User: The target is a bacterial DUF3343 domain-containing protein.

Target sequence: MMEELLAVFPTTHLTLTAERVFKDAGLHQRTIMKPRRISSDCGLAIRLDASQLKKARELVQTADCLPATFYQSASDGWRPILHLEVPVRGDC

Starting nanobody, numbered sequentially: QVQLVESGGGLVQAGGSLRLSCAASGRTFSLNAMGWFRQAPGKEREFVAVVLTNVDYTDYAHSVKGRFTISRDNAKNTVYLQMNSLKPEDTAVYYCAVTTSVNVYSRYDYWGQGTQVTVSS

In silico complex, binder last:
């Protein structure tokens, strides 16, 4: 059974960086037009297989492609399932 | 509403193992993640482990990675935490928690009562 994820980033720059990182790591991935149900903005998203979620999370954190939100395909569109935030650094 | 009941805590020697269980009941169909947190005396509650309910995904705090394993039994709406190679610094009240949110490392909607884990030297 094919289950798909979308990785969504706040900027085109982060999306293209993540695309490069995923491709270099050999993930099955495809950059697509971001579905309007996710946001009204024109933009890009990266389609992934659901089995690749853990690897994709590791890659975006290592490459600092943050923040990122992952969506799971559903019968009525896309459901958000995981958000990775930029780490907060404690300062004096 | 969702109710959570933890069990399996106790006193154990350093290097030992414990298995925590957390049974969820009520309106569980909308849950996105189930997780474990812990709070040692005088410290803030901290993330320990998470499993997503609809995708095969788990993750761990750095301090427990390789020693703890989270798993779930969907038929029983139960999440487990297998804790191996326990250290005195693992001593804490362990809380089961569940959320409908995508912020699966921090904000959780429903919390259990907590179970004490004490690791002696």
């Amino acid at each position: 059974m094919m289950e798909e994820l979308l990785a969504v980033f706040p900027t085109t720059h982060l999306t293209l960086t993540a695309e490069r990182v995923f491709k270099d790591a050999g993930l099955h991935q495809r950059t697509i037009m971001k579905p309007r149900r996710i946001s009204s903005d024109c933009g890009l998203a990266i389609r992934l297989d659901a089995s690749q979620l853990k690897k994709a999370r590791e890659l975006v954190q290592t490459a600092d492609c943050l923040p990122a939100t992952f969506y799971q395909s559903a019968s009525d569109g896309w459901r958000p399932i995981l958000h990775l935030e930029v780490p907060v650094r404690g300062d004096c | 509403q969702v109710q959570l009941v933890e069990s399996g805590g106790g006193l154990v020697q350093a290097g030992g193992s414990l298995r925590l269980s957390c049974a969820a009941s009520g309106r569980t169909f909308s849950l996105n993640a189930m997780g474990w947190f812990r709070q040692a005396p005088g410290k803030e509650r901290e993330f320990v482990a998470v499993v997503l309910t609809n995708v095969d995904y788990t993750d761990y705090a750095h301090s427990v990675k390789g020693r703890f394993t989270i798993s779930r039994d969907n038929a029983k709406n139960t999440v487990y935490l297998q804790m191996n190679s326990l250290k005195p610094e693992d001593t804490a009240v362990y809380y089961c928690a569940v959320t409908t949110s995508v912020n699966v490392y921090s904000r959780y909607d429903y919390w259990g009562q907590g179970t004490q884990v004490t690791v002696s030297s």

Expert: All structures and binding effects discussed here are computed predictions, not experimental measurements.

User: What does p.Val102Ser do in the nanobody's CDR3?

Expert: It is predicted to be beneficial. Valine lies against target Pro80, Ile81, Leu82 and His83, with a backbone-to-backbone hydrogen bond to His83. Serine keeps that bond and the packing, except against His83. A small polar side chain may sit more comfortably beside this strand, though the contacts alone don't explain the gain. Ser102 enters the parent sequence.

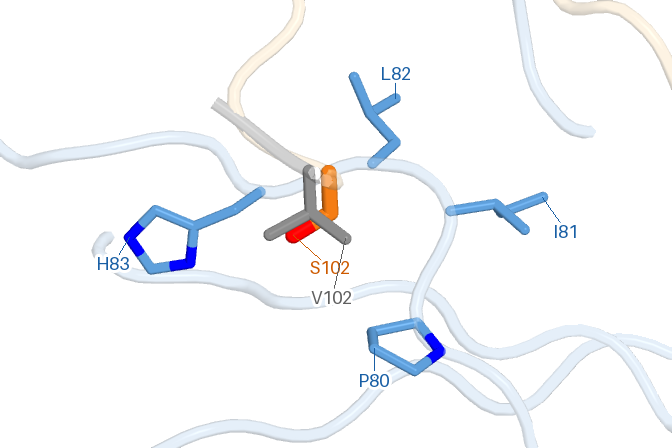
Substitution p.Val102Ser beside target Pro80 to His83, with the old side chain gray, the new one orange and target residues blue. Here and below, any dashes link polar atoms that lie close in one sampled model; only those that persist from model to model count as bonds in the text.

User: What about p.Asn32Asp/p.Tyr57Leu, in CDR1 and CDR2?

Expert: The pair is expected to hurt badly, and no reliable binding pose emerges. In the parent, Asn32 rests against target Ile81 and hydrogen-bonds to its backbone. Binder Tyr57 covers target Leu53, Lys54, Arg57 and Leu82, and hydrogen-bonds to the arginine. Aspartate lacks asparagine's hydrogen-bond donor and leucine lacks the broad ring, so either could be responsible.

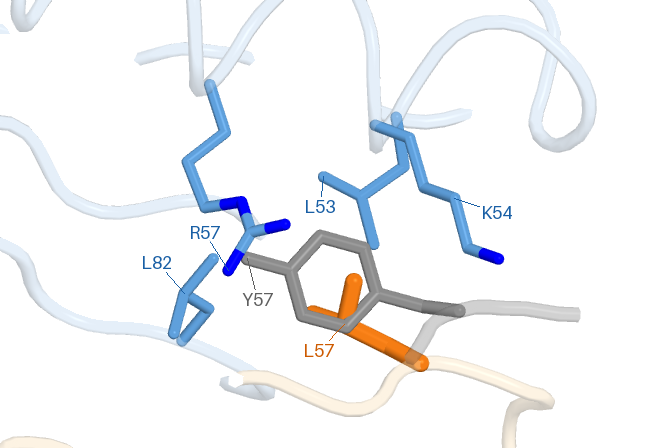
Substitution p.Tyr57Leu with target Leu53, Lys54, Arg57 and Leu82.

User: And p.Val55Asn in CDR2?

Expert: In this parent it is computed to be strongly unfavorable. Valine nestles against target Leu53 and Ile81, whereas the mutant cannot be placed on the target with confidence. Trading hydrophobic contact for an amide may be costly here, but without a pose that is a guess.

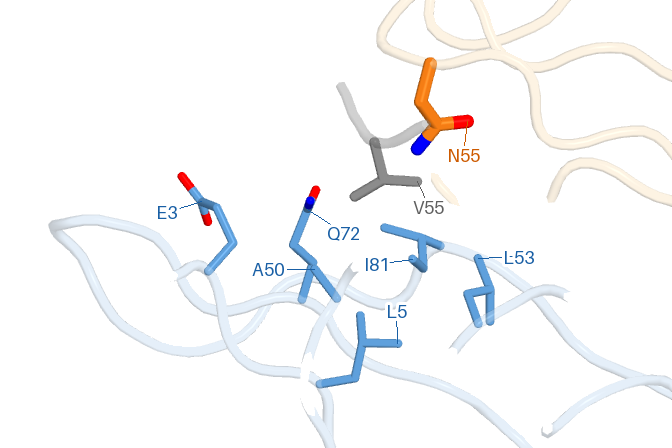
Substitution p.Val55Asn near target Ala50, Leu53, Gln72 and Ile81.

User: How does p.Ser102Gly fare?

Expert: It is predicted to be highly deleterious. The backbone hydrogen bond to target His83 survives, but the packing against Pro80, Ile81 and Leu82 disappears. The position seems to need at least a small side chain, and glycine may also loosen the loop.

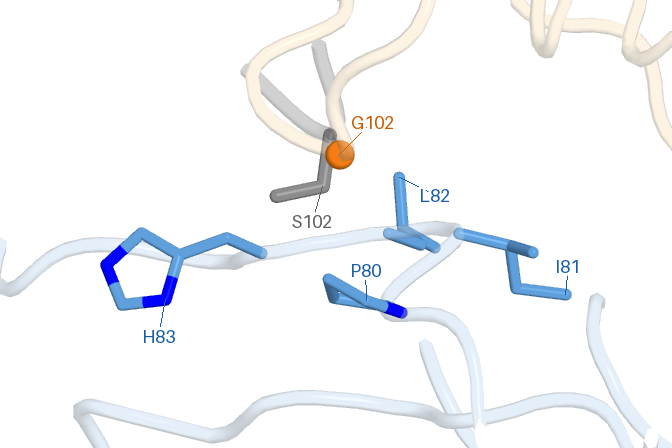
Substitution p.Ser102Gly beside target Pro80 to His83.

User: What happens with p.Thr58Gln/p.Ser102Arg?

Expert: This mutant is predicted to be harmful. In CDR2, Gln58 only grazes target Lys54, as threonine does. Arg102 keeps serine's contacts and also reaches target Thr69 and His83, while binder Tyr57 stops packing against target Arg57. The bulky arginine may shift the nanobody, but the two substitutions' effects cannot be separated.

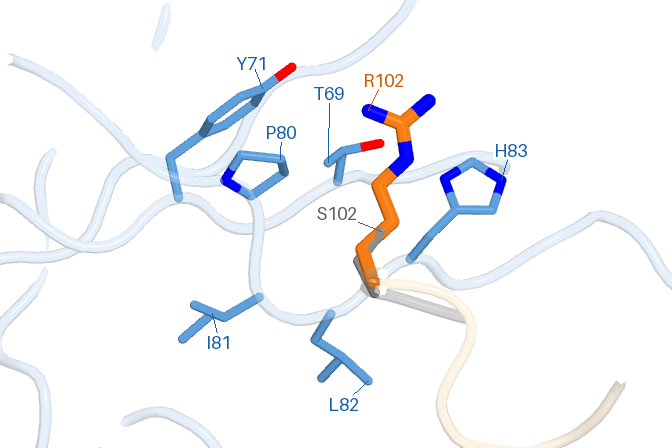
Substitution p.Ser102Arg with target Thr69, Tyr71 and Pro80 to His83.

User: What does p.Tyr57Phe do?

Expert: It is predicted to be neutral. Phenylalanine gives up the hydrogen bond to target Arg57 but still lies across Leu53, Lys54, Arg57 and Leu82. This suggests that the ring matters more than the hydroxyl. The parent sequence keeps tyrosine.

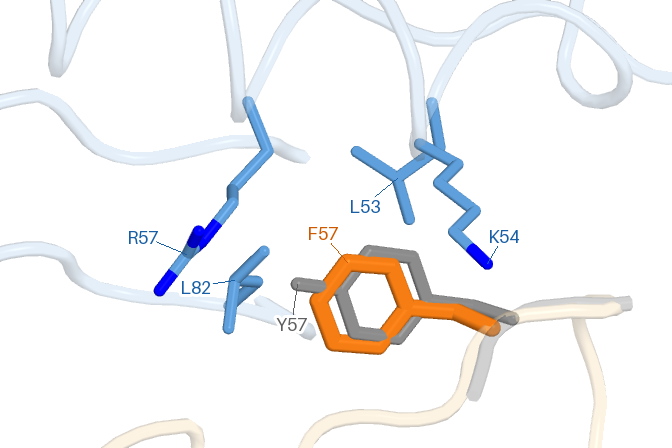
Substitution p.Tyr57Phe with target Leu53, Lys54, Arg57 and Leu82.

User: And p.Asn32Tyr?

Expert: The substitution is computed to be very unfavorable, leaving no dependable model of the complex. Asparagine's compact amide hydrogen-bonds to the backbone of target Ile81, and a large ring probably cannot do the same in that space.

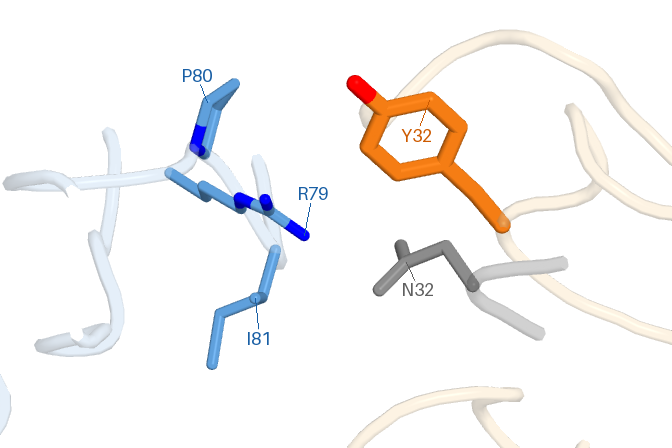
Substitution p.Asn32Tyr near target Arg79, Pro80 and Ile81.

User: What about p.Tyr57Phe/p.Thr58Asp?

Expert: Together they are expected to help. Phe57 again keeps the ring's packing without the hydrogen bond. Where Thr58 merely brushes target Lys54, the negatively charged Asp58 forms a salt bridge with it. Since p.Tyr57Phe alone makes no appreciable difference, the aspartate is the likely source of the gain. Both join the parent sequence.

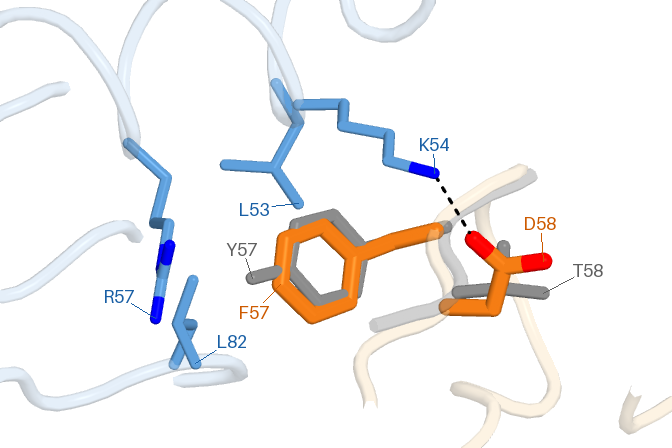
Substitutions p.Tyr57Phe/p.Thr58Asp with target Leu53, Lys54, Arg57 and Leu82.

User: How does p.Leu52Phe/p.Phe57Leu, both in CDR2, compare?

Expert: This pair is predicted to be severely deleterious. Binder Leu52 has only glancing contact with target Leu53 and Ile81, while Phe52 leans on Leu82. Leu57 still meets target Leu53 and Lys54 but loses Arg57 and Leu82, and the salt bridge from binder Asp58 to Lys54 breaks. A ring at 52 apparently doesn't replace one at 57, although either substitution could be disturbing the loop.

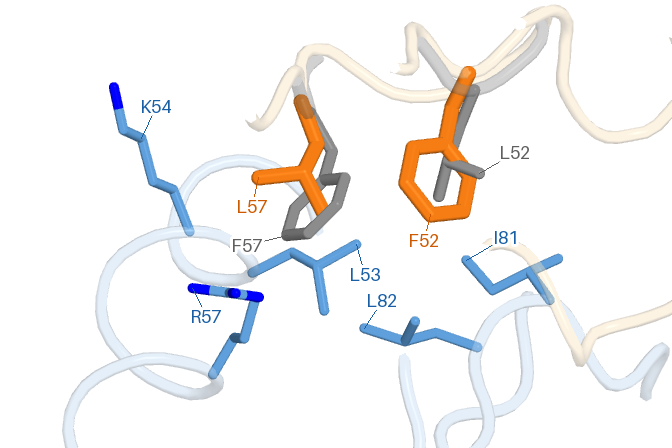
Substitutions p.Leu52Phe/p.Phe57Leu with target Leu53, Lys54, Arg57, Ile81 and Leu82.

User: And p.Val55Gln/p.Ser102Asp?

Expert: The combination is computed to be unfavorable. Gln55 touches target Leu53 and Ile81 just as valine does. Asp102 retains serine's contacts and adds packing against target His83. The contacts don't account for the loss; placing a charge against a largely nonpolar stretch is one possibility, but neither substitution is isolated.

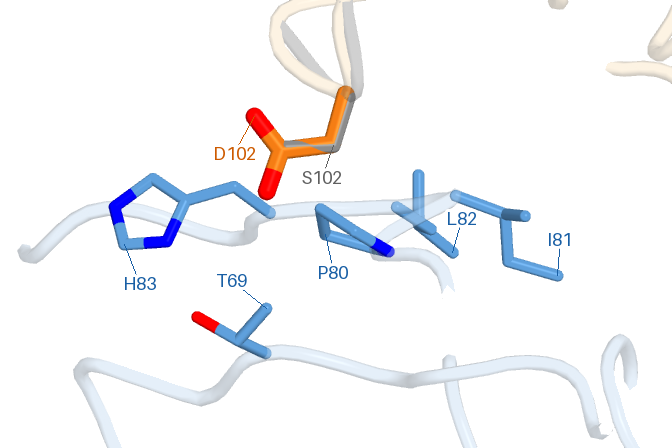
Substitution p.Ser102Asp with target Thr69 and Pro80 to His83.

User: What does p.Asp58Tyr do?

Expert: It is expected to hurt. The salt bridge to target Lys54 goes, and tyrosine finds no lasting contact with the target in exchange. This supports the idea that charge is what aspartate contributes.

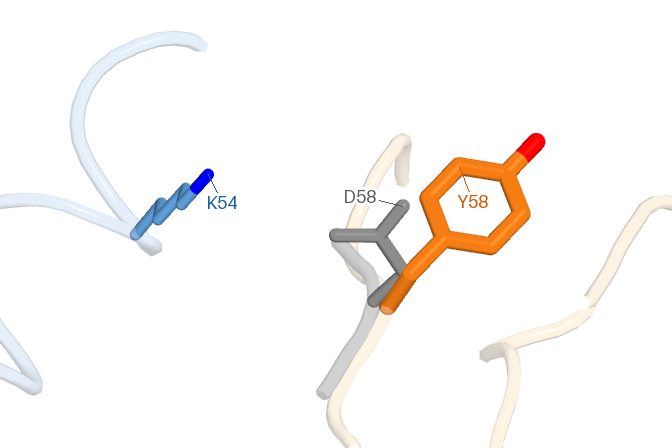
Substitution p.Asp58Tyr near target Lys54.

User: What about p.Val55Asn in the current parent?

Expert: Here it is predicted to be helpful. Asparagine preserves valine's packing against target Leu53 and Ile81, and adds hydrogen bonds to Gln72 and the backbone of Ala50. Binder Leu52 also settles against target Ile81, and binder Asn103 against His83.

The same substitution is strongly unfavorable in the earlier parent, which differs only in having Tyr57 and Thr58. Perhaps Phe57 and Asp58 hold CDR2 where the amide can find its partners. Asn55 is carried forward.

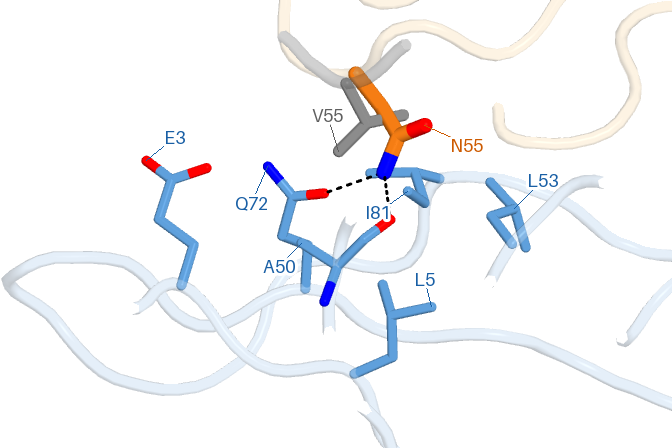
Substitution p.Val55Asn near target Ala50, Leu53, Gln72 and Ile81.

User: And p.Asn55Met?

Expert: Methionine is predicted to be deleterious. It touches target Leu5, Ala50, Leu53, Gln72 and Ile81, but makes neither of asparagine's hydrogen bonds. Binder Tyr105 gains contact with target Leu82, while binder Leu52 and Asn103 lose their packing against Ile81 and His83. Wider nonpolar contact seems a poor trade for well-placed hydrogen bonds.

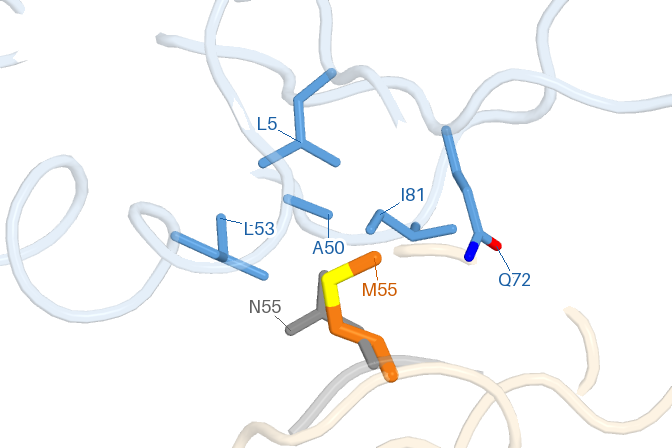
Substitution p.Asn55Met with target Leu5, Ala50, Leu53, Gln72 and Ile81.

User: How does p.Asp59Gln fare in CDR2?

Expert: It is expected to hurt greatly, and the mutant has no trustworthy pose. Asp59 forms a salt bridge with target Arg57, which the longer, uncharged glutamine cannot reproduce.

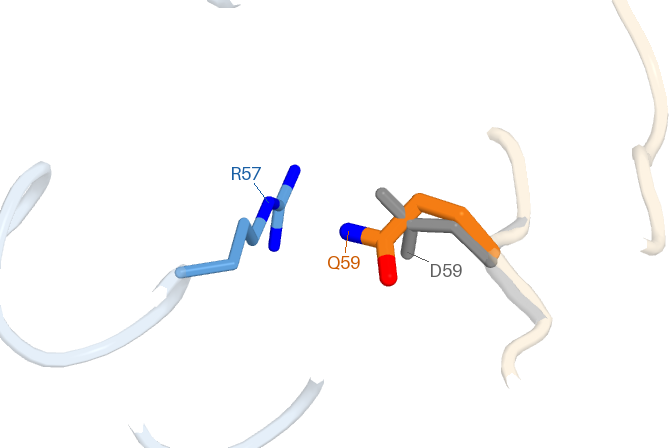
Substitution p.Asp59Gln near target Arg57, laid onto the parent's pose.

User: What about p.Asp59Asn?

Expert: This too is computed to be strongly unfavorable, with no convincing placement on the target. Asparagine is nearly the same size and shape as aspartate, so the result points to the negative charge facing target Arg57 as the important feature.

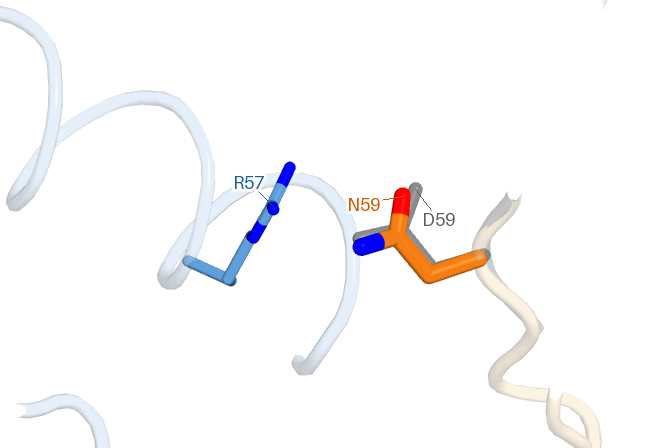
Substitution p.Asp59Asn near target Arg57, laid onto the parent's pose.

User: What does p.Asn32Tyr do in the current parent?

Expert: It is again predicted to be very harmful, and the binding mode becomes uncertain. The CDR2 substitutions do not appear to make up for replacing the amide that hydrogen-bonds to the backbone of target Ile81.

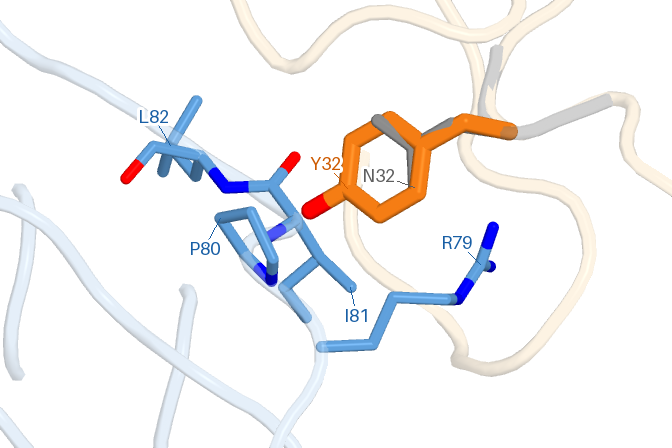
Substitution p.Asn32Tyr near target Arg79 to Leu82, laid onto the parent's pose.

User: And p.Asp58Pro?

Expert: Proline is predicted to be highly deleterious, yielding no credible complex. It cannot form the salt bridge with target Lys54. Its constrained backbone may also distort the segment that carries binder Phe57 and Asp59.

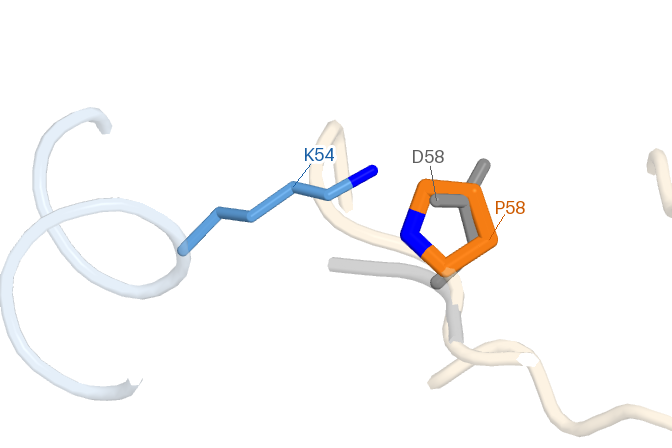
Substitution p.Asp58Pro near target Lys54, laid onto the parent's pose.

User: How about p.Asp58Gln?

Expert: It is computed to be very unfavorable, again without a reliable pose. Glutamine removes the charge that pairs with target Lys54. Yet earlier designs with Thr58, Gln58 or Tyr58 do retain a pose, so the lost bridge alone doesn't explain the severity. Those all have Val55, and the Asn55 parent may depend more heavily on Asp58.

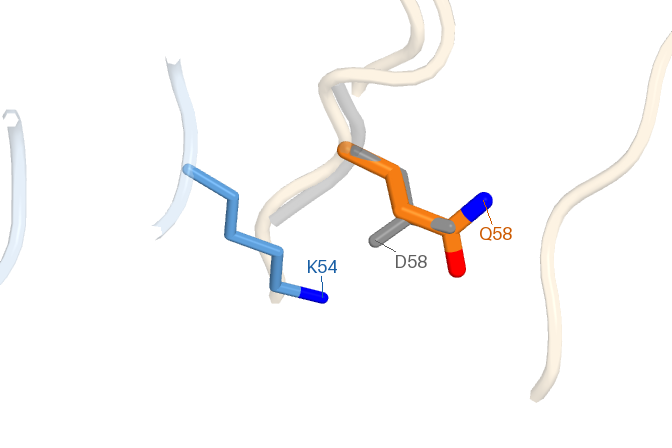
Substitution p.Asp58Gln near target Lys54, laid onto the parent's pose.

User: What happens with p.Tyr105Leu in CDR3?

Expert: It is expected to hurt severely, leaving the nanobody's position unresolved. Tyr105 hydrogen-bonds to target Arg57, which leucine's side chain cannot do. The ring may also support the loop, and this mutant doesn't distinguish the two roles.

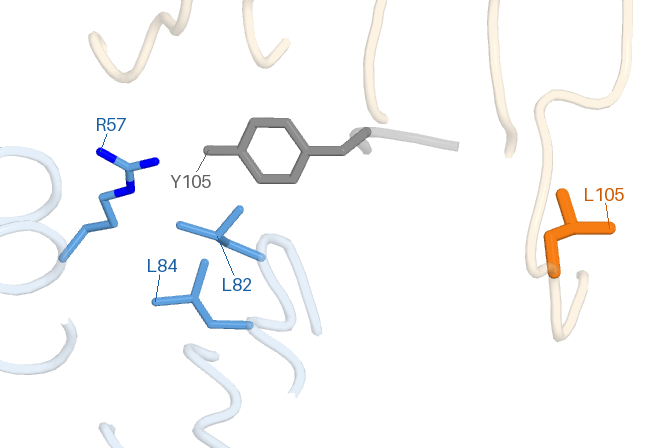
Substitution p.Tyr105Leu near target Arg57, Leu82 and Leu84, laid onto the parent's pose.

User: Which design is best overall?

Expert: The one carrying p.Val55Asn/p.Tyr57Phe/p.Thr58Asp/p.Val102Ser. It is predicted to be far more favorable than the starting nanobody, and its interface is modelled with confidence.

Final sequence: QVQLVESGGGLVQAGGSLRLSCAASGRTFSLNAMGWFRQAPGKEREFVAVVLTNNDFDDYAHSVKGRFTISRDNAKNTVYLQMNSLKPEDTAVYYCAVTTSSNVYSRYDYWGQGTQVTVSS

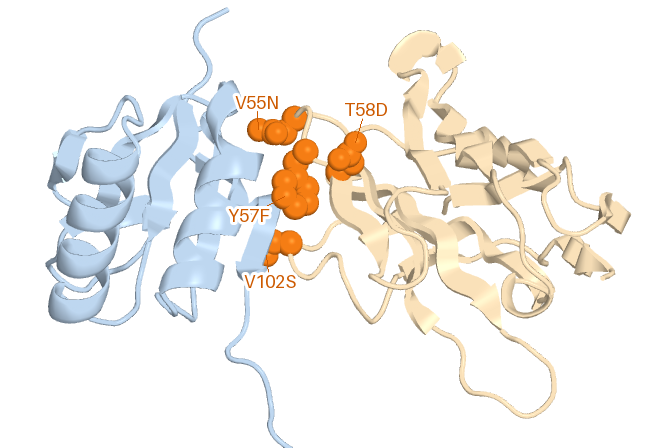
The whole final complex, with the target pale blue, the nanobody pale orange and side chains that differ from the start as orange spheres.

User: What does this target want from a binder?

Expert: The predictions favor a binder that engages both the helix bearing target Lys54 and Arg57 and the strand from Pro80 to His83. At the helix, they favor aspartates at binder positions 58 and 59 to pair with the lysine and arginine, and Tyr105 to hydrogen-bond to that arginine. An aromatic ring at binder position 57 bridges the helix and target Leu82, and its hydroxyl appears dispensable.

Along the strand, they favor compact polar residues: binder Asn32 at the backbone of target Ile81, and Ser102, which fits against the strand while its backbone bonds to His83. Binder Asn55 adds hydrogen bonds to target Ala50 and Gln72, but is favored only in the parent with Phe57 and Asp58.

The predictions argue against removing either aspartate's charge, and against tyrosine at binder position 32, methionine at 55, glycine at 102 or leucine at 105. Leucine at 57 and charged residues at 102 also look unpromising, though they appear only in double mutants. Touching more of the target does not by itself improve predicted binding; matched charges and well-placed hydrogen bonds appear to matter more.